# Reading a minibinder's interface with a Paenibacillus DUF6468 protein

A lone serine sits among the hydrophobic side chains and lysines of a long, mostly helical site on the target, a DUF6468 domain-containing protein from Paenibacillus. The design facing it is a two-helix minibinder of 90 residues. All structures and shifts in binding here come from computation, not experiment.

Target sequence: MGNPLKELKNSVNGLKQSIDGVKKSVEGLKEPIDEMKVNIQATLEQAKDRSEGLQSEINRMKECVEETKLVVTETKQSVMEAGEVLYTQKRYKRLLNRNRRTKPAKAGSR

Starting design: SKEERIKELYKQNEVHIKKFSALIKSLSKYVKKLQKFADELQNDPDLSVDEAMKILDEMEKILDIMEEKADDQEELLDKINANNEEIESL

Computed backbone of the complex, before any changes:
């Protein structure tokens, strides 16, 4: 069995990269939303011309939201993997303590 | 009139954009919390297994909330797009 604390630190590095991906996806929304705010202030006469620019901003925002959802899902998987590393360490400690008893206890929670 | 309808659709989109901006700010706050928790997991030399598990549980709750907010963002974009398509049709 490997060193669970070193395995945890490796999992956390991946988790930090996933979180940074979420940060970048969320930050990518700032420019299109500012542009939409400007376009909303257009006069009624300009409304149809700005609709084509608005569509491009909407599509870009949809892409950023989809990326945010994808990276959040990946981050949830990384959190679960880090939890499995710690759970394995916890079970290992319980197995070592069971050597002090005549019968094994029922397996712990998970 | 067409003009009154177009003005109403822009007013609706203004509300949707305000809600979207609030979701961006909320997501940014949760990203900062996640970064802080990840730093604690990596850098706290005295962190116990039980404490690390509690941090991971809190991070999972935050990620669930962020997923919900991203779903709300998608719904708002659908509403904005529908209003934009109606404006183009008038």
């Amino acid at each position: 069995m490997g060193n669970p604390l070193k395995e945890l630190k490796n999992s956390v590095n991946g988790l930090k990269q996933s979180i940074d991906g979420v940060k970048k996806s969320v930050e990518g929304l700032k420019e299109p939303i500012d542009e939409m705010k400007v376009n909303i202030q257009a006069t009624l006469e300009q409304a149809k011309d700005r609709s084509e620019g608005l569509q491009s901003e909407i599509n870009r925002m949809k892409e950023c939201v989809e990326e945010t959802k994808l990276v959040v899902t990946e981050t949830k998987q990384s959190v679960m993997e880090a939890g499995e590393v710690l759970y394995t360490q916890k079970r290992y400690k319980r197995l070592l303590n069971r050597n002090r008893r005549t019968k094994p206890a029922k397996a712990g929670s998970r | 009139s067409k003009e009154e309808r177009i003005k109403e659709l822009y007013k609706q989109n203004e509300v949707h954009i305000k809600k979207f901006s609030a979701l961006i700010k909320s997501l940014s706050k949760y990203v900062k919390k996640l970064q802080k928790f990840a730093d604690e997991l990596q850098n706290d030399p005295d962190l116990s297994v039980d404490e690390a598990m509690k941090i991971l549980d809190e991070m999972e709750k935050i990620l669930d909330i962020m997923e919900e907010k991203a779903d709300d963002q998608e719904e708002l974009l659908d509403k904005i797009n529908a209003n934009n398509e109606e404006i183009e049709s008038l």

Each variant is built from and compared with the working design, the best so far. Changes are always in the binder, and target residues are labelled as such.

## Variant 1

What follows from leucine in place of Phe20 and phenylalanine in place of Leu34?

Prediction: The variant is inferior by the score. Phe20 lies against target Leu29, Ile33, Met61 and Val65, and Leu34 against target Ile19. The altered binder cannot be placed reliably, so no new contacts explain the result.

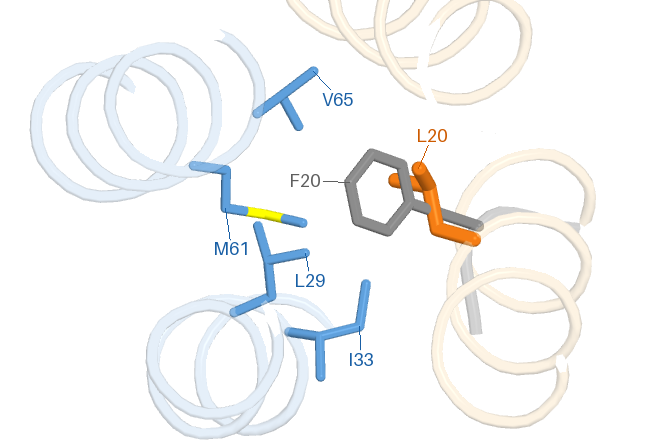
Leucine (orange) in place of Phe20 (gray), with target Leu29, Ile33, Met61 and Val65 (blue). The close-ups each come from a single predicted structure, whose polar contacts are dashed; a bond that most other predictions lack is treated as absent in the text.

## Variant 2

How do tyrosine in place of Gln35, aspartate in place of Val49 and glutamine in place of Glu88 fare?

Prediction: The calculation favors them, and all enter the working design. Gln35 only grazes the target, whereas Tyr35 covers target Ile19 and Lys23 and hydrogen-bonds to target Asp20. Position 49 trades contact with target Leu86 for a salt bridge to target Lys93. Gln88 keeps a hydrogen bond to target Ser51, now through that serine's backbone. Any of these may contribute.

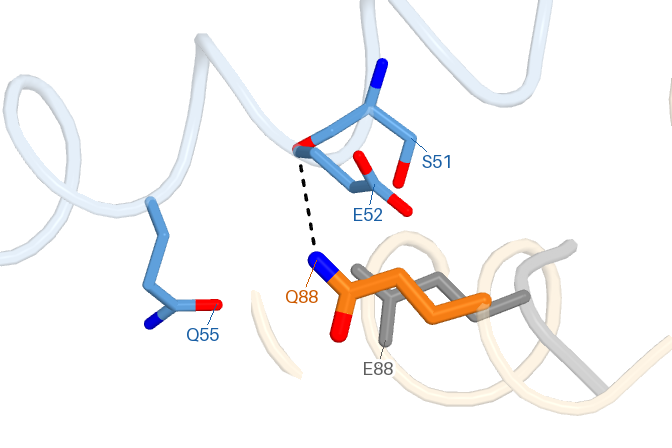
Glutamine in place of Glu88, with target Ser51, Glu52 and Gln55.

## Variant 3

What about phenylalanine in place of Tyr10 and isoleucine in place of Leu41?

Prediction: This pair is disfavored by the calculation. Phe10 still meets target Ile40 and Ala47 but lacks the hydroxyl that bonds to the latter's backbone. Ile41 keeps target Val12 and adds target Leu8, while binder Met59 leaves target Leu15. Neither change can be singled out.

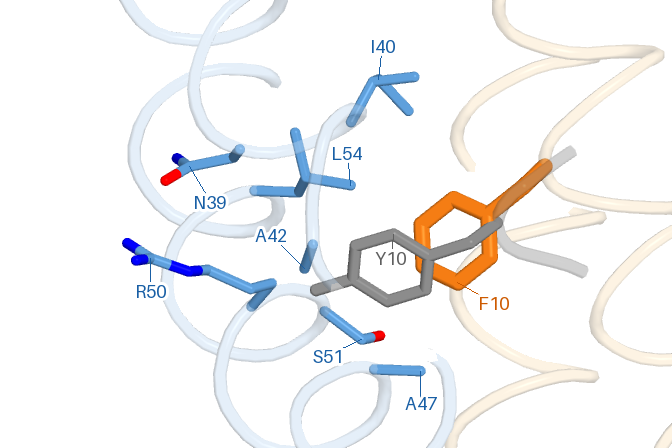
Phenylalanine in place of Tyr10, with target Ile40 and Ala47.

## Variant 4

What if phenylalanine in place of Tyr10 comes with threonine in place of Asn84?

Prediction: By the score, the result is far inferior. Asn84 hydrogen-bonds to target Ser51 and Gln55. The shorter, branched threonine may fit that polar spot poorly, but the modelled complex is too uncertain to show it.

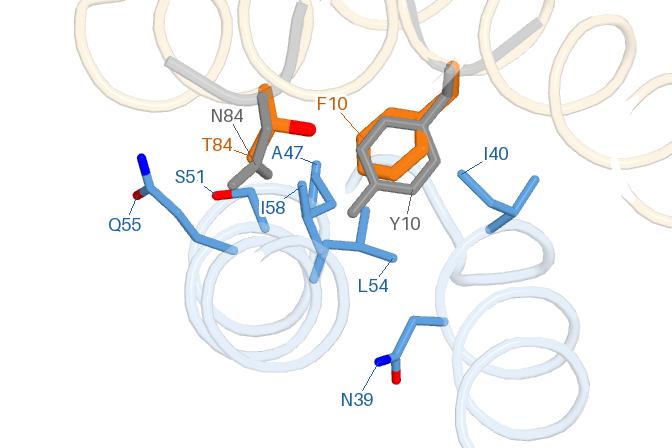
Threonine in place of Asn84 and phenylalanine in place of Tyr10, with target Ala47, Ser51 and Gln55.

## Variant 5

Where do aspartate in place of Leu27 and alanine in place of Gln42 lead?

Prediction: The calculation disfavors them. Asp27 still touches target Val26, setting a charge against a hydrophobic side chain. Ala42 cannot make glutamine's hydrogen bonds to target Asn13 and Lys16. Both are plausible costs.

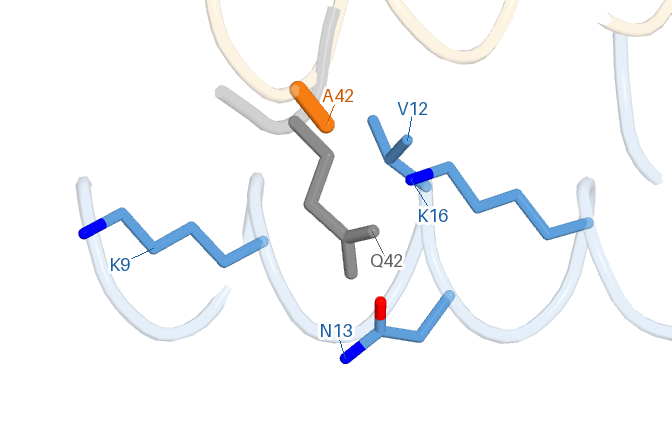
Alanine in place of Gln42, with target Val12, Asn13 and Lys16.

## Variant 6

What comes of phenylalanine in place of Ile17 and tyrosine in place of Ile24?

Prediction: Superior by the score, this becomes the working design. Phe17 inherits the contacts with target Ile33, Met36, Lys37 and Ile40. Tyr24 retains target Leu29 and Ile33 and extends to target Val26 and Lys30. The rings probably cover this stretch, including the lysines' nonpolar stems, more fully.

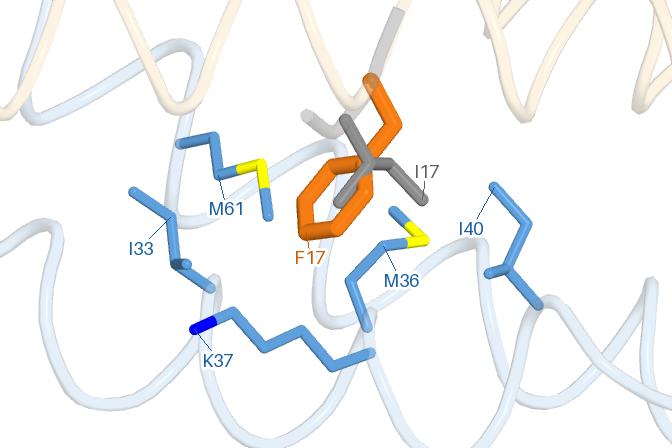
Phenylalanine in place of Ile17, with target Ile33, Met36, Lys37 and Ile40.

## Variant 7

How do glutamate in place of Tyr24, glutamate in place of Asp49 and methionine in place of Asn81 compare?

Prediction: They are inferior by the score. Glu24 loses target Val26 and Lys30, and Glu49 gives up the salt bridge to target Lys93. Met81 gains contact with target Lys62 but forfeits a hydrogen bond to target Gln55. Each loss could matter.

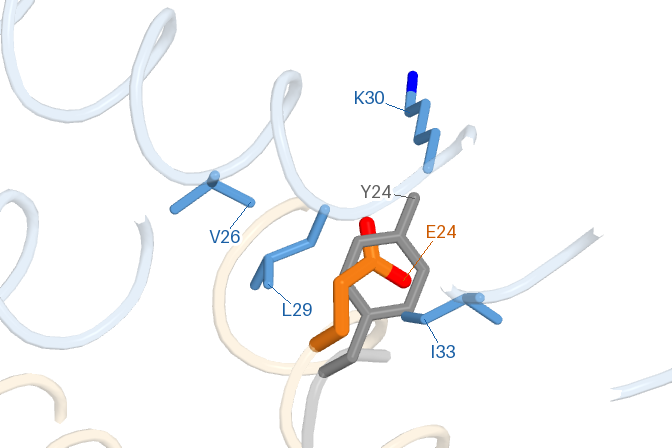
Glutamate in place of Tyr24, with target Val26, Leu29, Lys30 and Ile33.

## Variant 8

What happens with aspartate in place of Met59 and tryptophan in place of Asn81?

Prediction: The score is about level, and the working design stays. Position 59 moves from target Leu15 to target Val79. Trp81 rests along target Gln55, Ile58 and Asn59 without asparagine's hydrogen bond. Gains and losses may cancel.

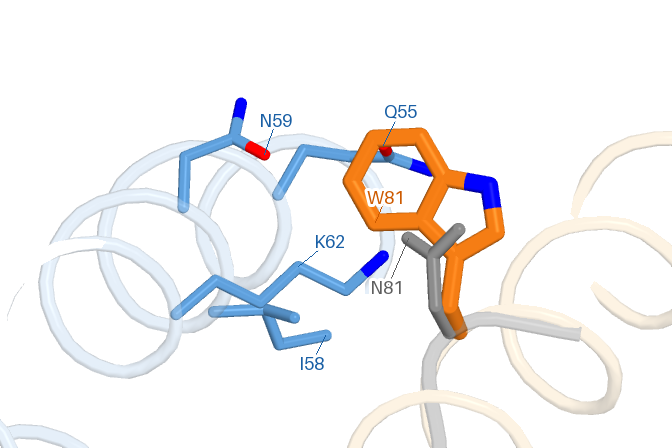
Tryptophan in place of Asn81, with target Gln55, Ile58 and Asn59.

## Variant 9

What of glutamine in place of Tyr24, with tryptophan in place of both Met53 and Gln73?

Prediction: The calculation strongly disfavors this set. Gln24 loses target Lys30 but bonds to the backbone of target Val26. Trp53 spreads around target Leu86, and Trp73 reaches beyond target Val65 to target Val26, Leu29 and Thr68. Despite these added contacts, crowding or the missing tyrosine ring may be costly.

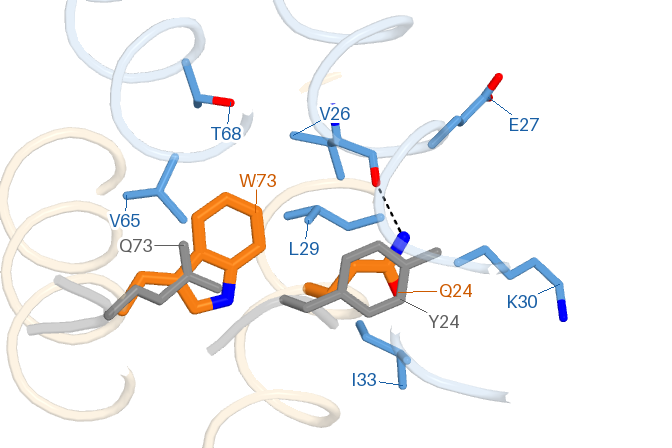
Glutamine in place of Tyr24 and tryptophan in place of Gln73, with target Val26, Leu29 and Val65.

## Variant 10

How does the design respond to leucine in place of Gln73 and methionine in place of Ile80?

Prediction: The calculation has no clear preference, so neither is kept. Leu73 meets target Val65 as glutamine does, while Met80 only brushes target Ile58, against which Ile80 rests. The extra hydrophobicity at position 73 finds no new partner.

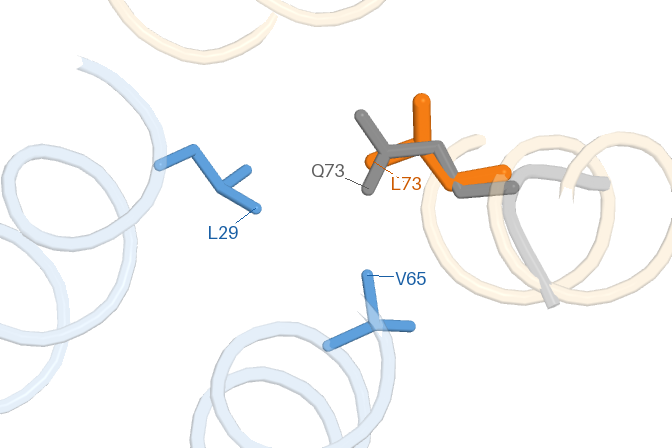
Leucine in place of Gln73, with target Leu29 and Val65.

## Variant 11

What results from threonine in place of Tyr24, with isoleucine in place of both Leu34 and Met66?

Prediction: The score marks this variant as inferior. Ile34 preserves contact with target Ile19, and Ile66 settles more closely on target Val72. The small Thr24 falls short of target Val26 and Lys30, a likely cost.

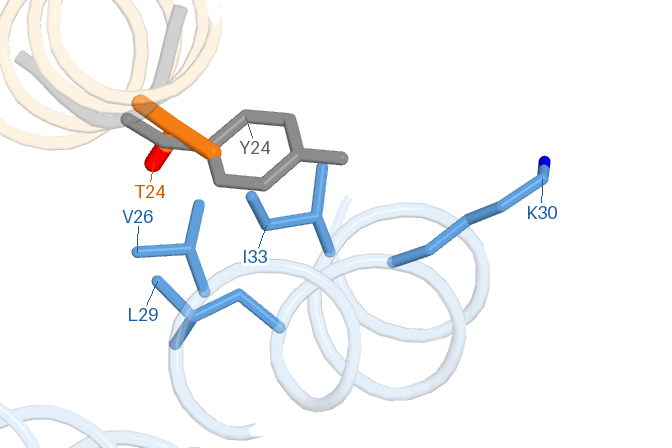
Threonine in place of Tyr24, with target Val26, Leu29, Lys30 and Ile33.

## Variant 12

What is the effect of methionine in place of Glu14 and glutamine in place of Leu90?

Prediction: The pair is heavily disfavored by the calculation. Position 14 still touches target Ile40, and position 90 still skims target Lys48. Binder Ile6 and Tyr10 shift their contacts around target Ala42 and Leu44, but this hardly explains so large a drop.

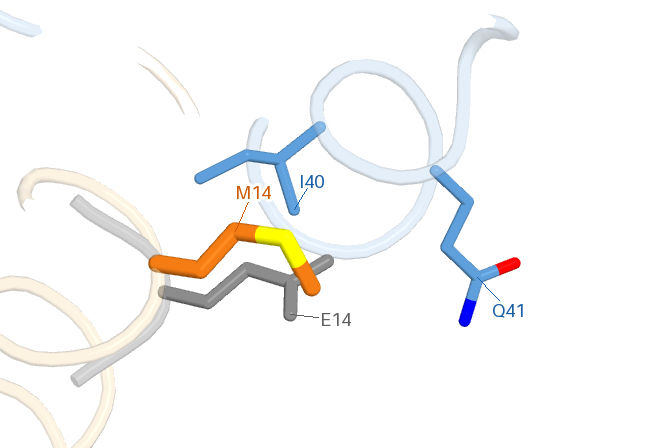
Methionine in place of Glu14, with target Ile40 and Gln41.

## Variant 13

How do glutamine in place of Phe20 and glutamate in place of Leu63 turn out?

Prediction: They are far inferior by the score. Gln20 keeps only target Met61 from the phenylalanine's hydrophobic cluster. Glu63 stays by target Thr75 and Lys76 but loses target Val72. Polar side chains seem poorly suited to these nonpolar patches.

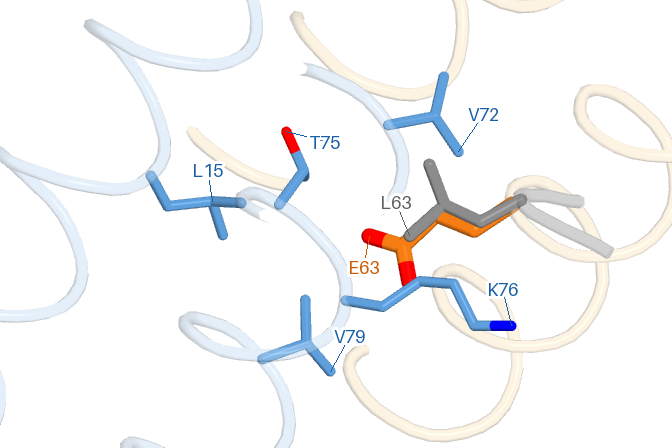
Glutamate in place of Leu63, with target Val72, Thr75 and Lys76.

## Variant 14

What about phenylalanine in place of Asp49 and leucine in place of Gln73?

Prediction: The calculation disfavors the combination. Leu73 maintains contact with target Val65. Phe49 leans on target Leu86 and Lys90, but the salt bridge to target Lys93 disappears, as does that between binder Asp50 and target Lys90. Since Leu73 appears tolerated in variant 10, suspicion falls on Phe49.

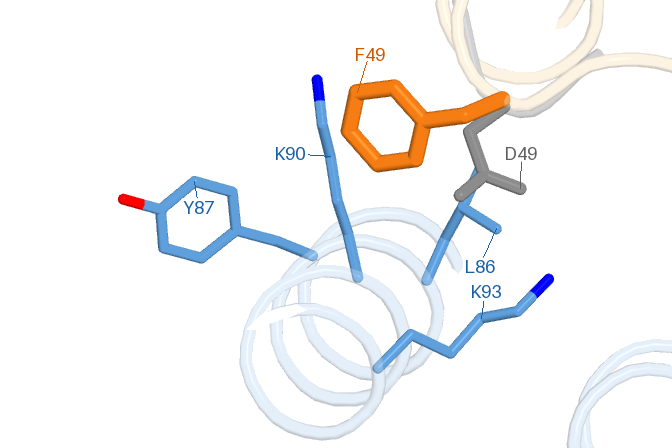
Phenylalanine in place of Asp49, with target Leu86, Lys90 and Lys93.

## Variant 15

What follows from isoleucine in place of both Phe17 and Phe20, with leucine in place of Glu74?

Prediction: This variant is inferior by a wide margin in the score. Ile17 loses target Ile33, and Ile20 loses target Leu29 and Val65. Leu74 removes a like-charge pairing with target Glu66, but also a salt bridge to target Lys69. Thinner packing and the lost bridge may both count.

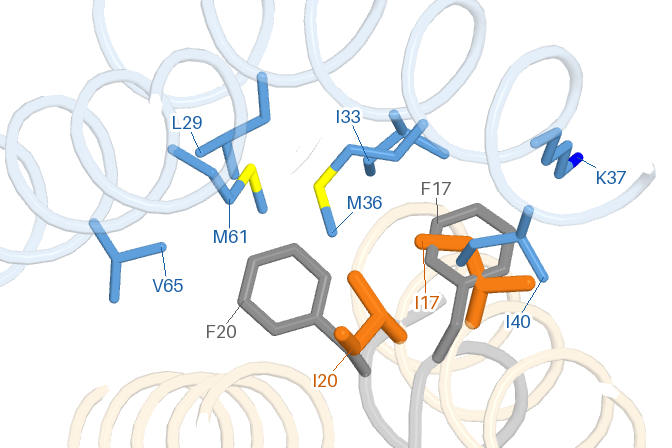
Isoleucine in place of Phe17 and Phe20, with target Leu29, Ile33, Met61 and Val65.

## Variant 16

Where do isoleucine in place of Tyr10 and lysine in place of Glu85 lead?

Prediction: Favored by the calculation, the pair joins the working design. Ile10 keeps target Ala42 but gives up target Ile40 and the hydrogen bond to target Ala47, which binder Ile87 now touches. Position 85 has no steady target partner before or after. The contacts leave the gain unexplained.

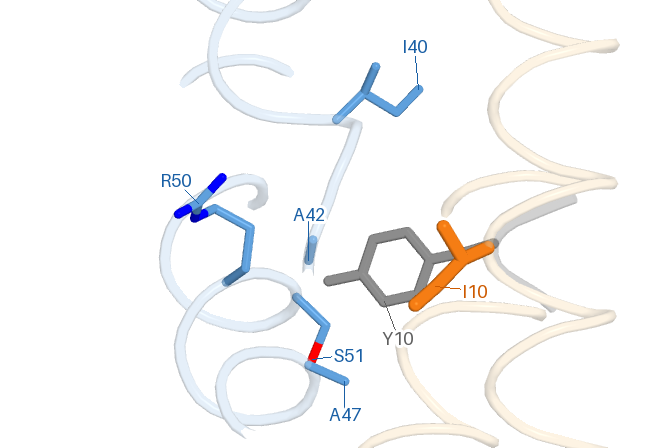
Isoleucine in place of Tyr10, with target Ile40, Ala42 and Ala47.

## Variant 17

How do isoleucine in place of Gln42, lysine in place of Ala52 and aspartate in place of Asn81 fare?

Prediction: By the score, they are inferior. Asp81 adds a salt bridge to target Lys62, and Lys52 remains against target Leu86. Ile42 retains target Val12 but cannot hydrogen-bond to target Asn13 and Lys16, a possible cost shared with variant 5.

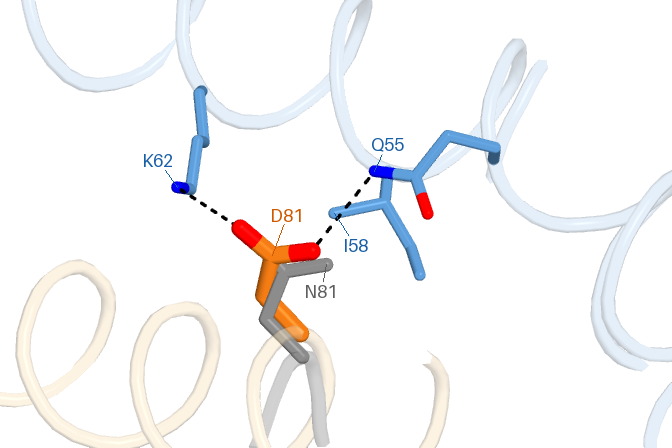
Aspartate in place of Asn81, with target Gln55, Ile58 and Lys62.

## Variant 18

What happens with glutamine in place of Asn13 and methionine in place of Ala52?

Prediction: The calculation disfavors these changes. Position 13 still meets target Ile40, while Met52 keeps target Leu86 and adds target Leu8. No cause is evident in the contacts.

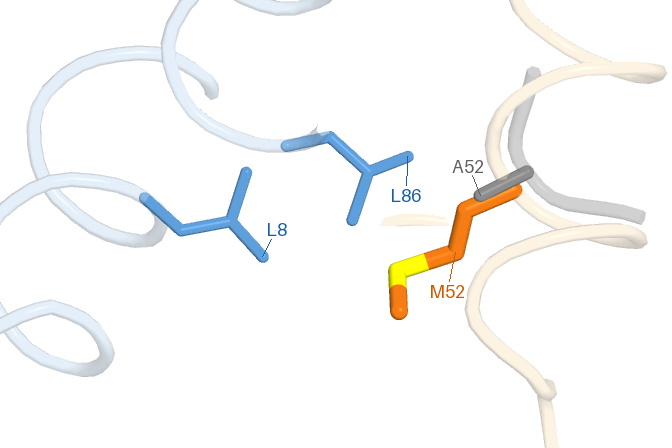
Methionine in place of Ala52, with target Leu8 and Leu86.

## The resulting design

The best design overall is variant 16, far superior to the start by the score and with a confidently predicted interface. It carries Tyr35, Asp49 and Gln88 from variant 2, Phe17 and Tyr24 from variant 6, and its own Ile10 and Lys85.

Final sequence: SKEERIKELIKQNEVHFKKFSALYKSLSKYVKKLYKFADELQNDPDLSDDEAMKILDEMEKILDIMEEKADDQEELLDKINANNKEIQSL

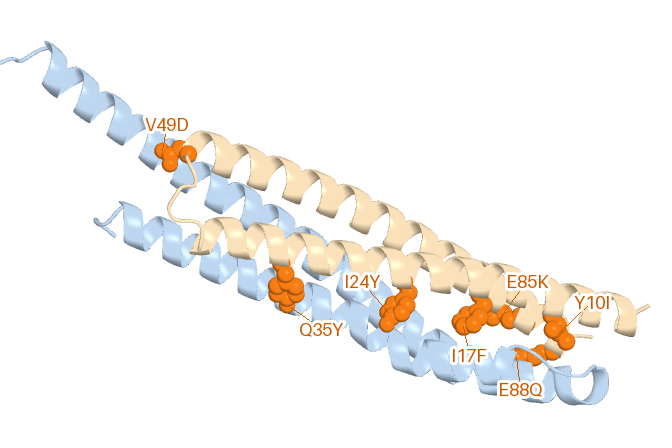
The final complex, with the target pale blue, the binder pale orange and side chains that differ from the start as orange spheres.

## What this target wants

Because changes always come in groups, preferences at single positions are inferences. The predictions favor aromatic rings at binder positions 17, 20 and 24, covering the target from Val26 to Ile40 and reaching its Met61 and Val65. Binder leucines 27, 34 and 63 continue that hydrophobic strip, and binder Tyr35 combines packing with a hydrogen bond to target Asp20.

Around the strip, the predictions favor polar partners: binder Gln42 for target Asn13 and Lys16, binder Asn84 and Gln88 beside target Ser51, and acidic side chains facing the target's lysines, notably binder Asp49 opposite target Lys93. Binder position 10 can do without its hydrogen bond when it holds isoleucine.

The calculation disfavors variants that shrink the central rings, put charges into the hydrophobic strip at binder positions 24, 27 or 63, or remove the polar bonds at 42 or 49. Extra bulk and extra contacts do not by themselves ensure stronger predicted binding.